User: What chemical problem does this site on the Lactobacillaceae minor capsid protein pose?

Model: It mixes greasy side chains with exposed backbone across helix, strands and loops, so a binder must cover nonpolar surface without stranding polar groups. All structures and binding outcomes here are computed, not measured.

User: The target is: MNALKELADAINAMPDMPQKVSVGFLSADETLSIYPTKNGSVIDEDFAGNQETRLYYEVAIRTIDQQLGNAIMWSVSDFVKHLKELPSDDFRFETIETTSEPSITQADSRGFFVYTLDVALNVTSNKYKE

The starting minibinder is: NKLTEEELEQYNRKMAEILASESPLEVEIWQEFIEIFVEEQVDAKSAEEYKKQLADFVRKKLQ

The two are predicted to dock like this:
């Protein structure tokens, strides 16, 4: 299943973004990242083997520029809230939601801020198909 | 491009968590993440070696 790749590609296709999201953990330097945050779960299954799975991601930015980080993360939040489709051969998009507003979670000793946004993505795939 | 020391430590910690996981879905989710991360963050030769190690691990875990 390529849900993380398709979500990252959709975010990277946003107009007027000053930097790209990388699939990865936050680095020590300025970084915009997306990564899984906890176990996904199968929340529904039918007799034909179609499984609805809820997947959890966090989008995070480390930056010294708090206003830029805020602007980027609220733009991503708004994009996610209006996202209607993720094209894929591996899954059917069901829904996506932000499970938090963008928030500052910490600043380090060098003055870097971290903003985070939590996202939940529901997709359906068939467990008998590849 | 090269991983920083912090990024390599984070990668190794997540690999250890995947190795300890009993959930096939969790392994699948983190396998996608690791494969993309390795492909984006390391040179092609190093990326091939890390992906091989991950593929071998995932194969054993899902058998």

Each step edits the binder, and only an improvement replaces the parent. Take E6L with E40I. E6 grazes target A28, while E40 hydrogen-bonds to the target's V23 backbone. What's the verdict?

Model: Unfavorable: weaker predicted binding. No reliable pose emerges. Isoleucine's side chain cannot make that hydrogen bond, which may matter, though E6L could contribute.

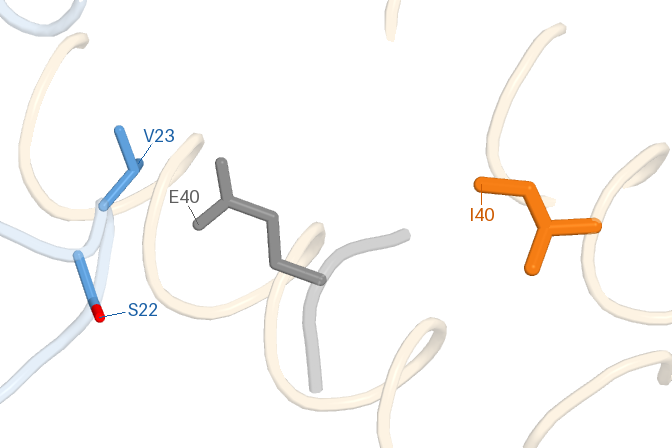
E40I overlaid on the parent's pose near target S22 and V23, with the old side chain gray, the new orange and the target blue. Only one of the repeated predictions is pictured each time, with dashes for its possible hydrogen bonds; the text follows the consensus of the predictions, so the two can differ.

User: Do E7Q and L25V help or harm? In the target, E7 touches S27, and L25 touches G40, S41 and T53.

Model: They help, by prediction, giving a new parent. V25 keeps target G40 and S41, Q7 has no steady partner, and binder E26 leaves target N39. With contacts only lost, the gain is unexplained.

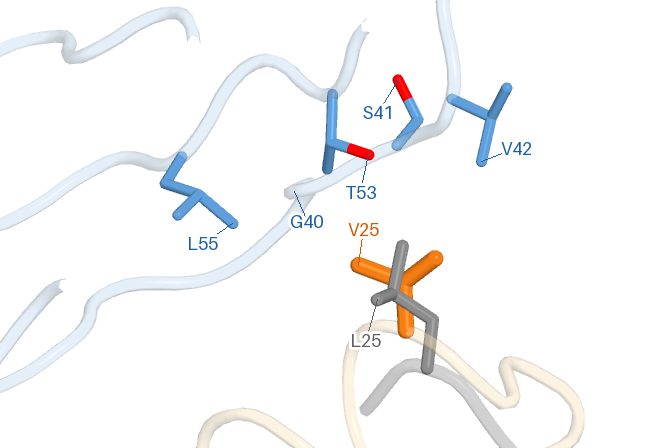
L25V beside target G40, S41, V42, T53 and L55.

User: How do K14I and M15R change affinity? Neither old residue steadily touches the target in this parent.

Model: They are predicted to lower it sharply. The complex has no dependable pose, and the contacts don't say why.

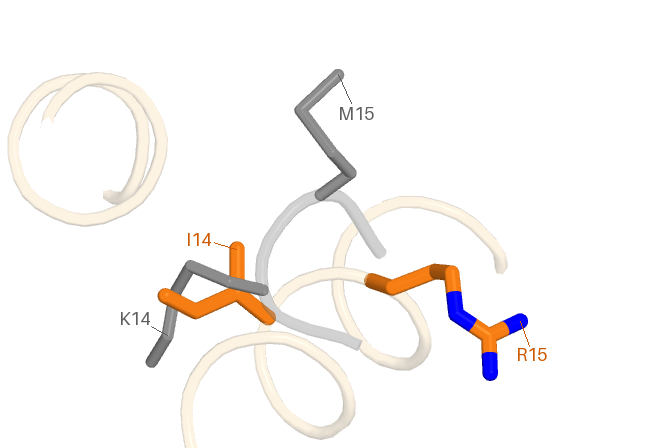
K14I and M15R overlaid on the parent's pose, with no target residue close enough to draw.

User: What's the verdict on F33H with F37Q? F33 nestles among target L4, V23, G24, F25, Y35 and P36, and F37 covers target G24 and F25.

Model: Unfavorable: much weaker predicted binding, with no convincing pose. Replacing both phenyl rings with polar groups probably strips the interface of its hydrophobic center.

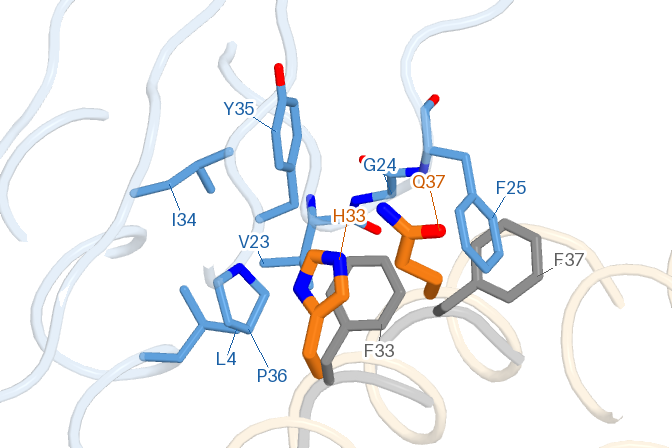
F33H and F37Q overlaid on the parent's pose, near target L4, V23 to F25 and I34 to P36.

User: Tell me plainly about K14I, E35D and Q41N. None of the old residues has a steady target contact.

Model: They help greatly in the prediction and are carried forward. I14 and binder R13 now pack against target F25, and binder Q10 hydrogen-bonds to its backbone, although binder F37 loses that residue. D35 and N41 have no steady partners. Enclosing the target's ring may explain the gain, but K14I alone cannot be credited.

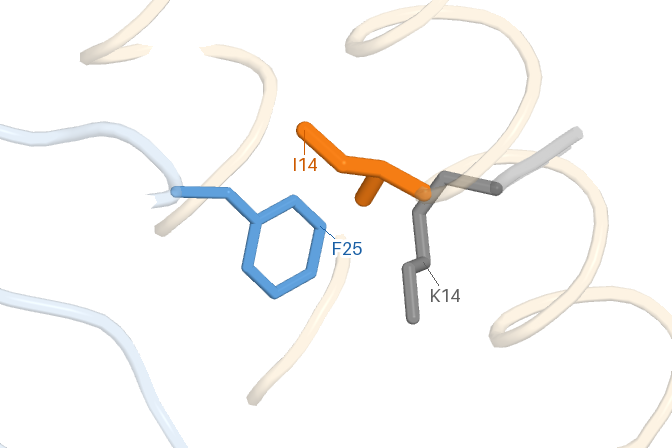
K14I beside target F25.

User: What do E17V, E28H and I29R do to affinity? In the target, E17 brushes K38, E28 hydrogen-bonds to the M1 backbone, and I29 rests on P36, G40 and L55.

Model: Expected affinity falls steeply, and the pose is uncertain. One plausible cause is arginine bringing a charge onto a nonpolar patch.

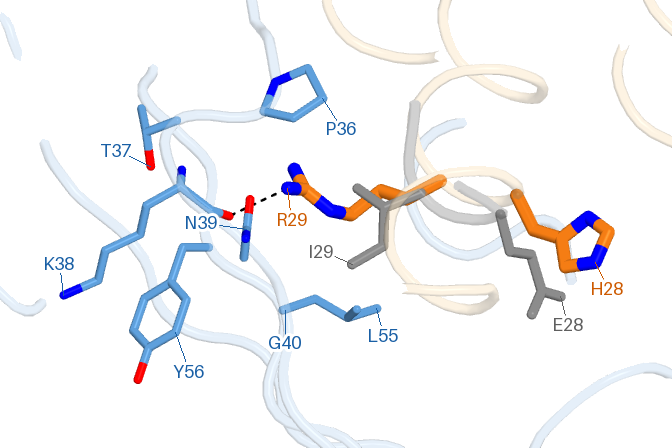
I29R and E28H, with target P36 to G40, L55 and Y56.

User: And the verdict on Q10G with W30K? Q10 touches target F25 and bonds to its backbone, while W30 lies against target F25 and P36.

Model: Unfavorable: far weaker modelled binding, without a trustworthy pose. Glycine offers no side chain and can loosen a helix, and lysine lacks tryptophan's broad face, so both may uncover target F25.

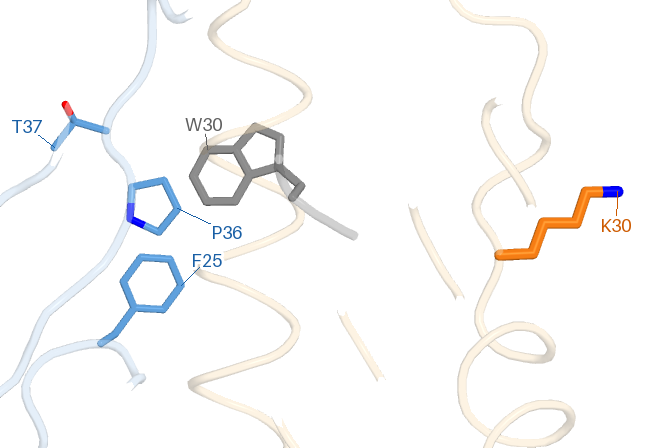
W30K overlaid on the parent's pose, near target F25, P36 and T37.

User: Do R13E and V25N help or harm? R13 leans on target F25, and binder V25 now sits on target V42.

Model: They are predicted to harm badly. E13 only skims target F25, N25 only skims target V42 and Q51, and binder E28 loses its backbone bond. These polar replacements probably cover nonpolar surface poorly.

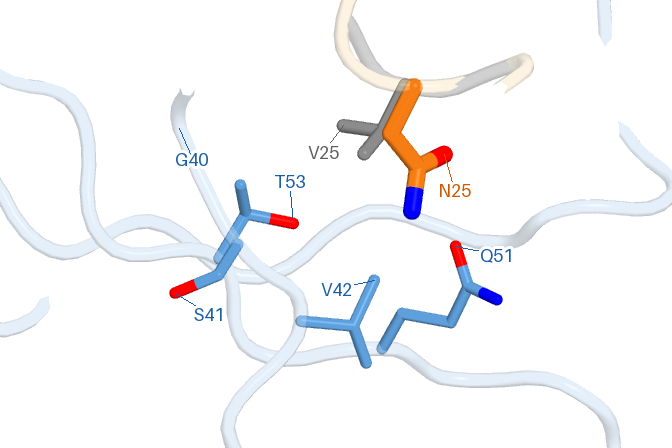
V25N beside target G40, S41, V42, Q51 and T53.

User: How does affinity respond to E28M, I29P and W30F? The old residues contact target M1, the P36, G40 and L55 patch, and F25 and P36, respectively.

Model: It probably drops a long way, with no settled pose modelled. Proline lacks the backbone NH a helix needs and may distort the binder's second helix, obscuring the other edits' effects.

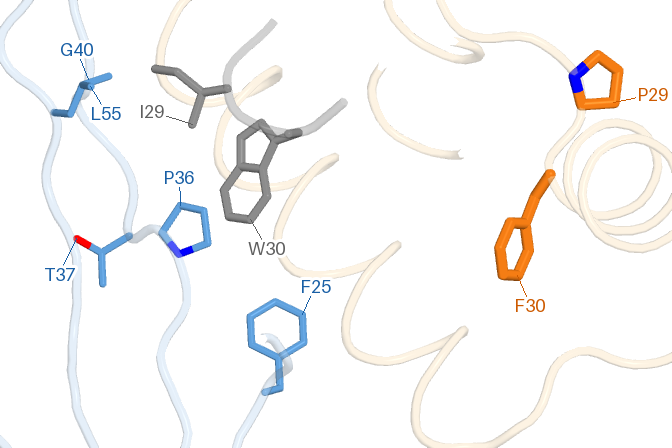
W30F and I29P overlaid on the parent's pose, near target F25, P36, T37, G40 and L55.

User: What's the verdict on R13W, E32R and F33M? R13 touches target F25 and F33 fills the central patch. E32 packs against target N2 and L4 and hydrogen-bonds to the backbone of A3, L4 and K5.

Model: Unfavorable: much weaker computed binding, and no credible pose. A carboxylate suits the free NH groups at the start of a target helix, whereas arginine cannot accept those bonds. Losing the F33 ring may compound that.

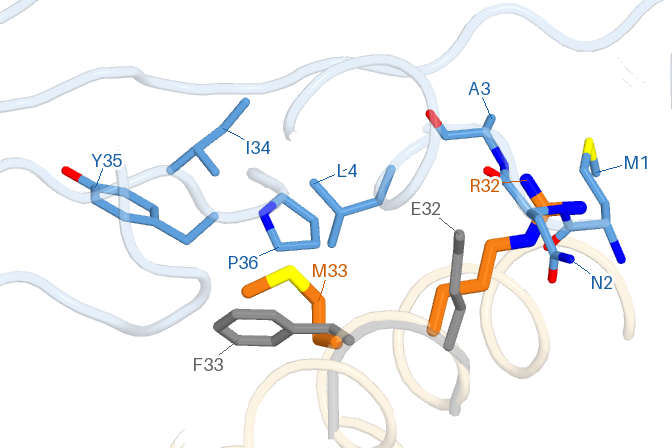
F33M and E32R overlaid on the parent's pose, near target M1 to L4 and I34 to P36.

User: Do Q10L and E32I help or harm? Both old residues bond to target backbone, Q10 at F25 and E32 at A3 to K5.

Model: They harm severely, by prediction. L10 still touches target F25 and I32 keeps only target N2. The pose shifts, and binder V25 and F37 lose their contacts. Nonpolar packing apparently cannot replace these hydrogen bonds.

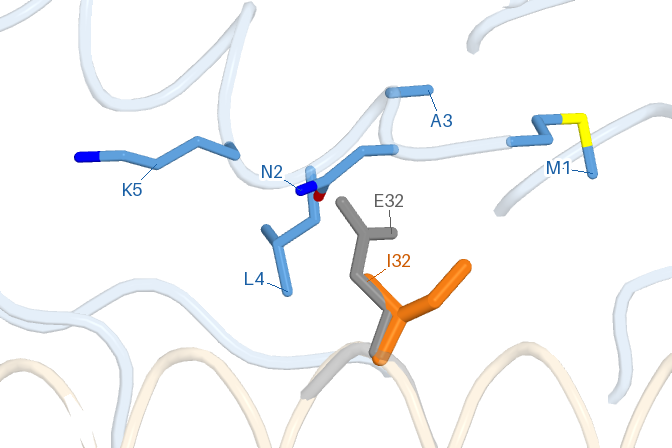
E32I beside target M1 to K5.

User: How do E17D and E28D affect affinity? E17 lightly touches target K38, and E28 packs and hydrogen-bonds at target M1.

Model: Predicted affinity falls substantially. Neither aspartate holds a target contact, and binder V25 and I29 each lose one. Charge is conserved, so shorter reach or aspartate's poorer helix propensity may be responsible.

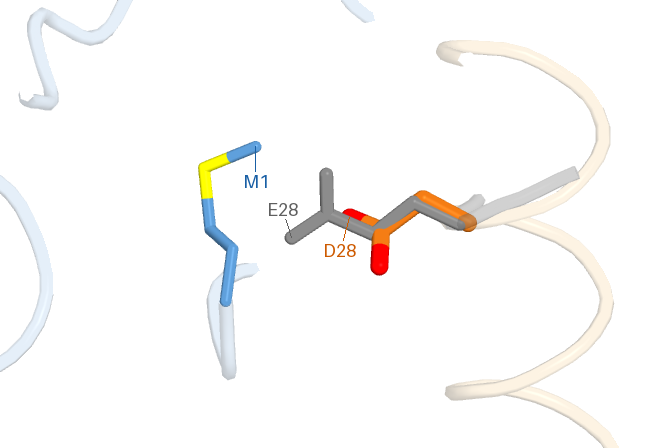
E28D near target M1.

User: What's the verdict on V25I with F33I? V25 meets target V42, and F33 spans the patch from target L4 to P36.

Model: Unfavorable: far weaker predicted binding, with the pose unresolved. Both stay hydrophobic, so shape likely matters. Branched isoleucine may fit badly where a flat ring lay.

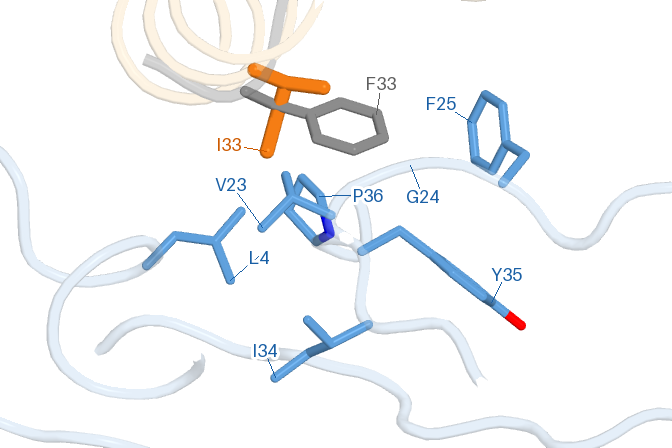
F33I overlaid on the parent's pose, near target L4, V23 to F25 and I34 to P36.

User: Do E6M, R13H and E40R help or harm? In the target, E6 is near the like-charged D29, R13 touches F25, and E40 bonds to the V23 backbone.

Model: The prediction is considerable harm. M6 grazes target S27 and D29, H13 keeps target F25, and R40 forms a salt bridge with target D9. That bridge seemingly cannot offset the backbone bonds lost by binder positions 40 and 28.

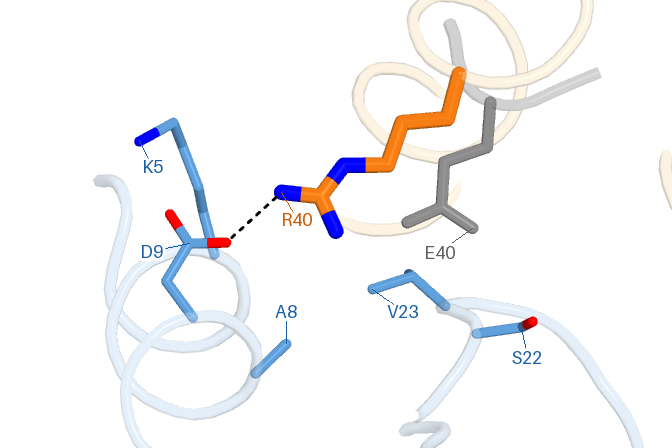
E40R with target K5, A8, D9, S22 and V23.

User: What happens to affinity with Q10I, V25Q and E32S? The old residues engage target F25, V42 and the A3 to K5 backbone, respectively.

Model: It is expected to fall heavily, and no firm pose appears. Isoleucine gives up Q10's hydrogen bond and serine is probably too short to replace E32, though V25Q may share the blame.

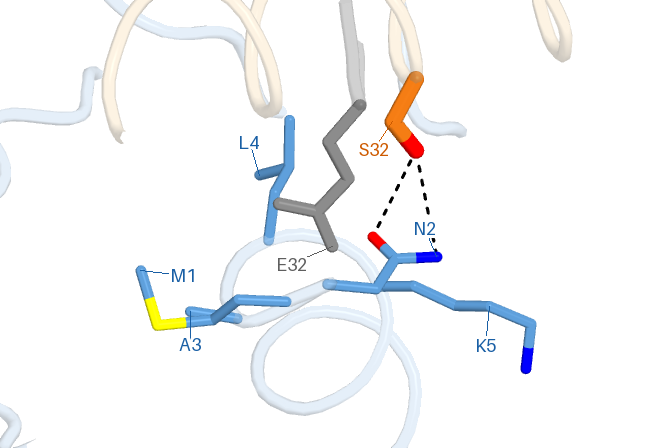
E32S overlaid on the parent's pose, near target M1 to K5.

User: And the verdict on F33Y with E40N? F33 occupies the central patch, and E40 packs and hydrogen-bonds at target V23.

Model: Unfavorable: much weaker modelled binding. Y33 keeps the ring's contacts and bonds to the target's F25 backbone, but binder Q10 loses its bond there, binder W30 loses target F25, and N40 hardly reaches target V23. Binder E17 gains a salt bridge to target K38. The hydroxyl may displace its neighbors, or shortening E40 may be the main cost.

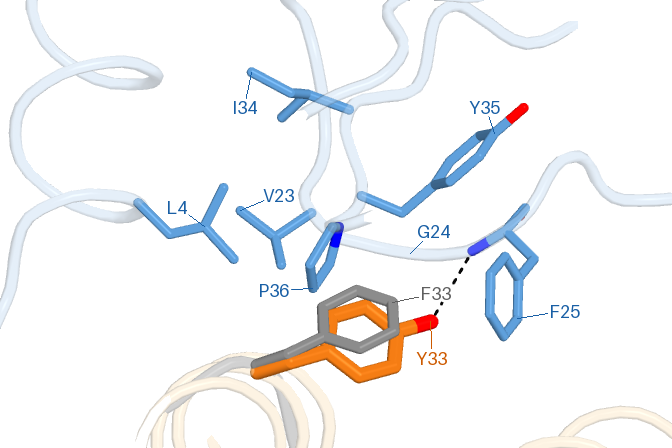
F33Y among target L4, V23 to F25 and I34 to P36.

User: Do R13M and M15R help or harm? R13 packs against target F25, while M15 has no steady target partner.

Model: They are predicted to help, and both are kept. M13 still covers target F25, perhaps more comfortably without a charge, and R15 has no steady contact. K14I and M15R now coexist despite faring poorly together earlier, so their effect seems to depend on the surrounding sequence.

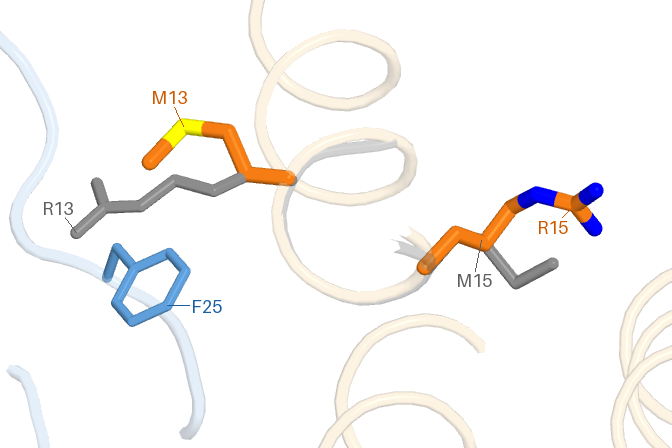
R13M and M15R, with target F25.

User: Which design is best overall?

Model: That one, carrying E7Q, R13M, K14I, M15R, L25V, E35D and Q41N. It has a confidently modelled interface and far stronger predicted binding than the start: NKLTEEQLEQYNMIRAEILASESPVEVEIWQEFIDIFVEENVDAKSAEEYKKQLADFVRKKLQ

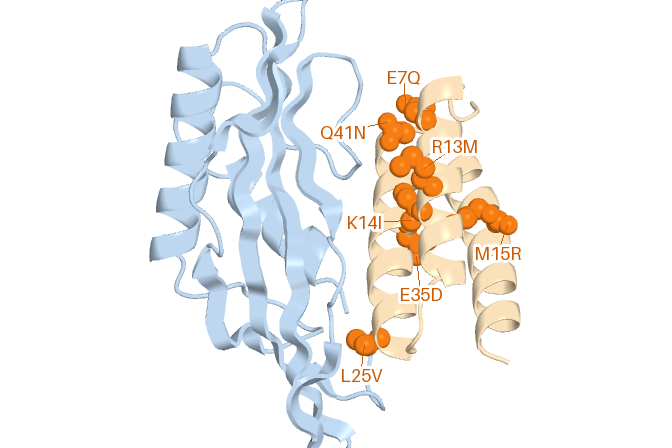
The final complex, with the target pale blue, the binder pale orange and the changed side chains as orange spheres.

User: So what does this target want from a binder?

Model: The predictions favor a hydrophobic center edged with hydrogen bonds to target backbone. On the binder, that means phenylalanine at 33 in the central patch and at 37 over target G24, with M13, I14 and W30 surrounding target F25. Aliphatic V25, I29 and I36 cover target V42, L55 and L4, respectively.

Around these, binder E32 caps the target helix at A3 to K5, E40 bonds to target V23, Q10 bonds to target F25, and E17 pairs with target K38.

The predictions disfavor shortening those polar side chains or making them greasy, reversing the charge at binder 32 or 40, replacing the central ring, and putting charge or proline at binder 29. Because the edits came in groups, each single-position preference remains an inference.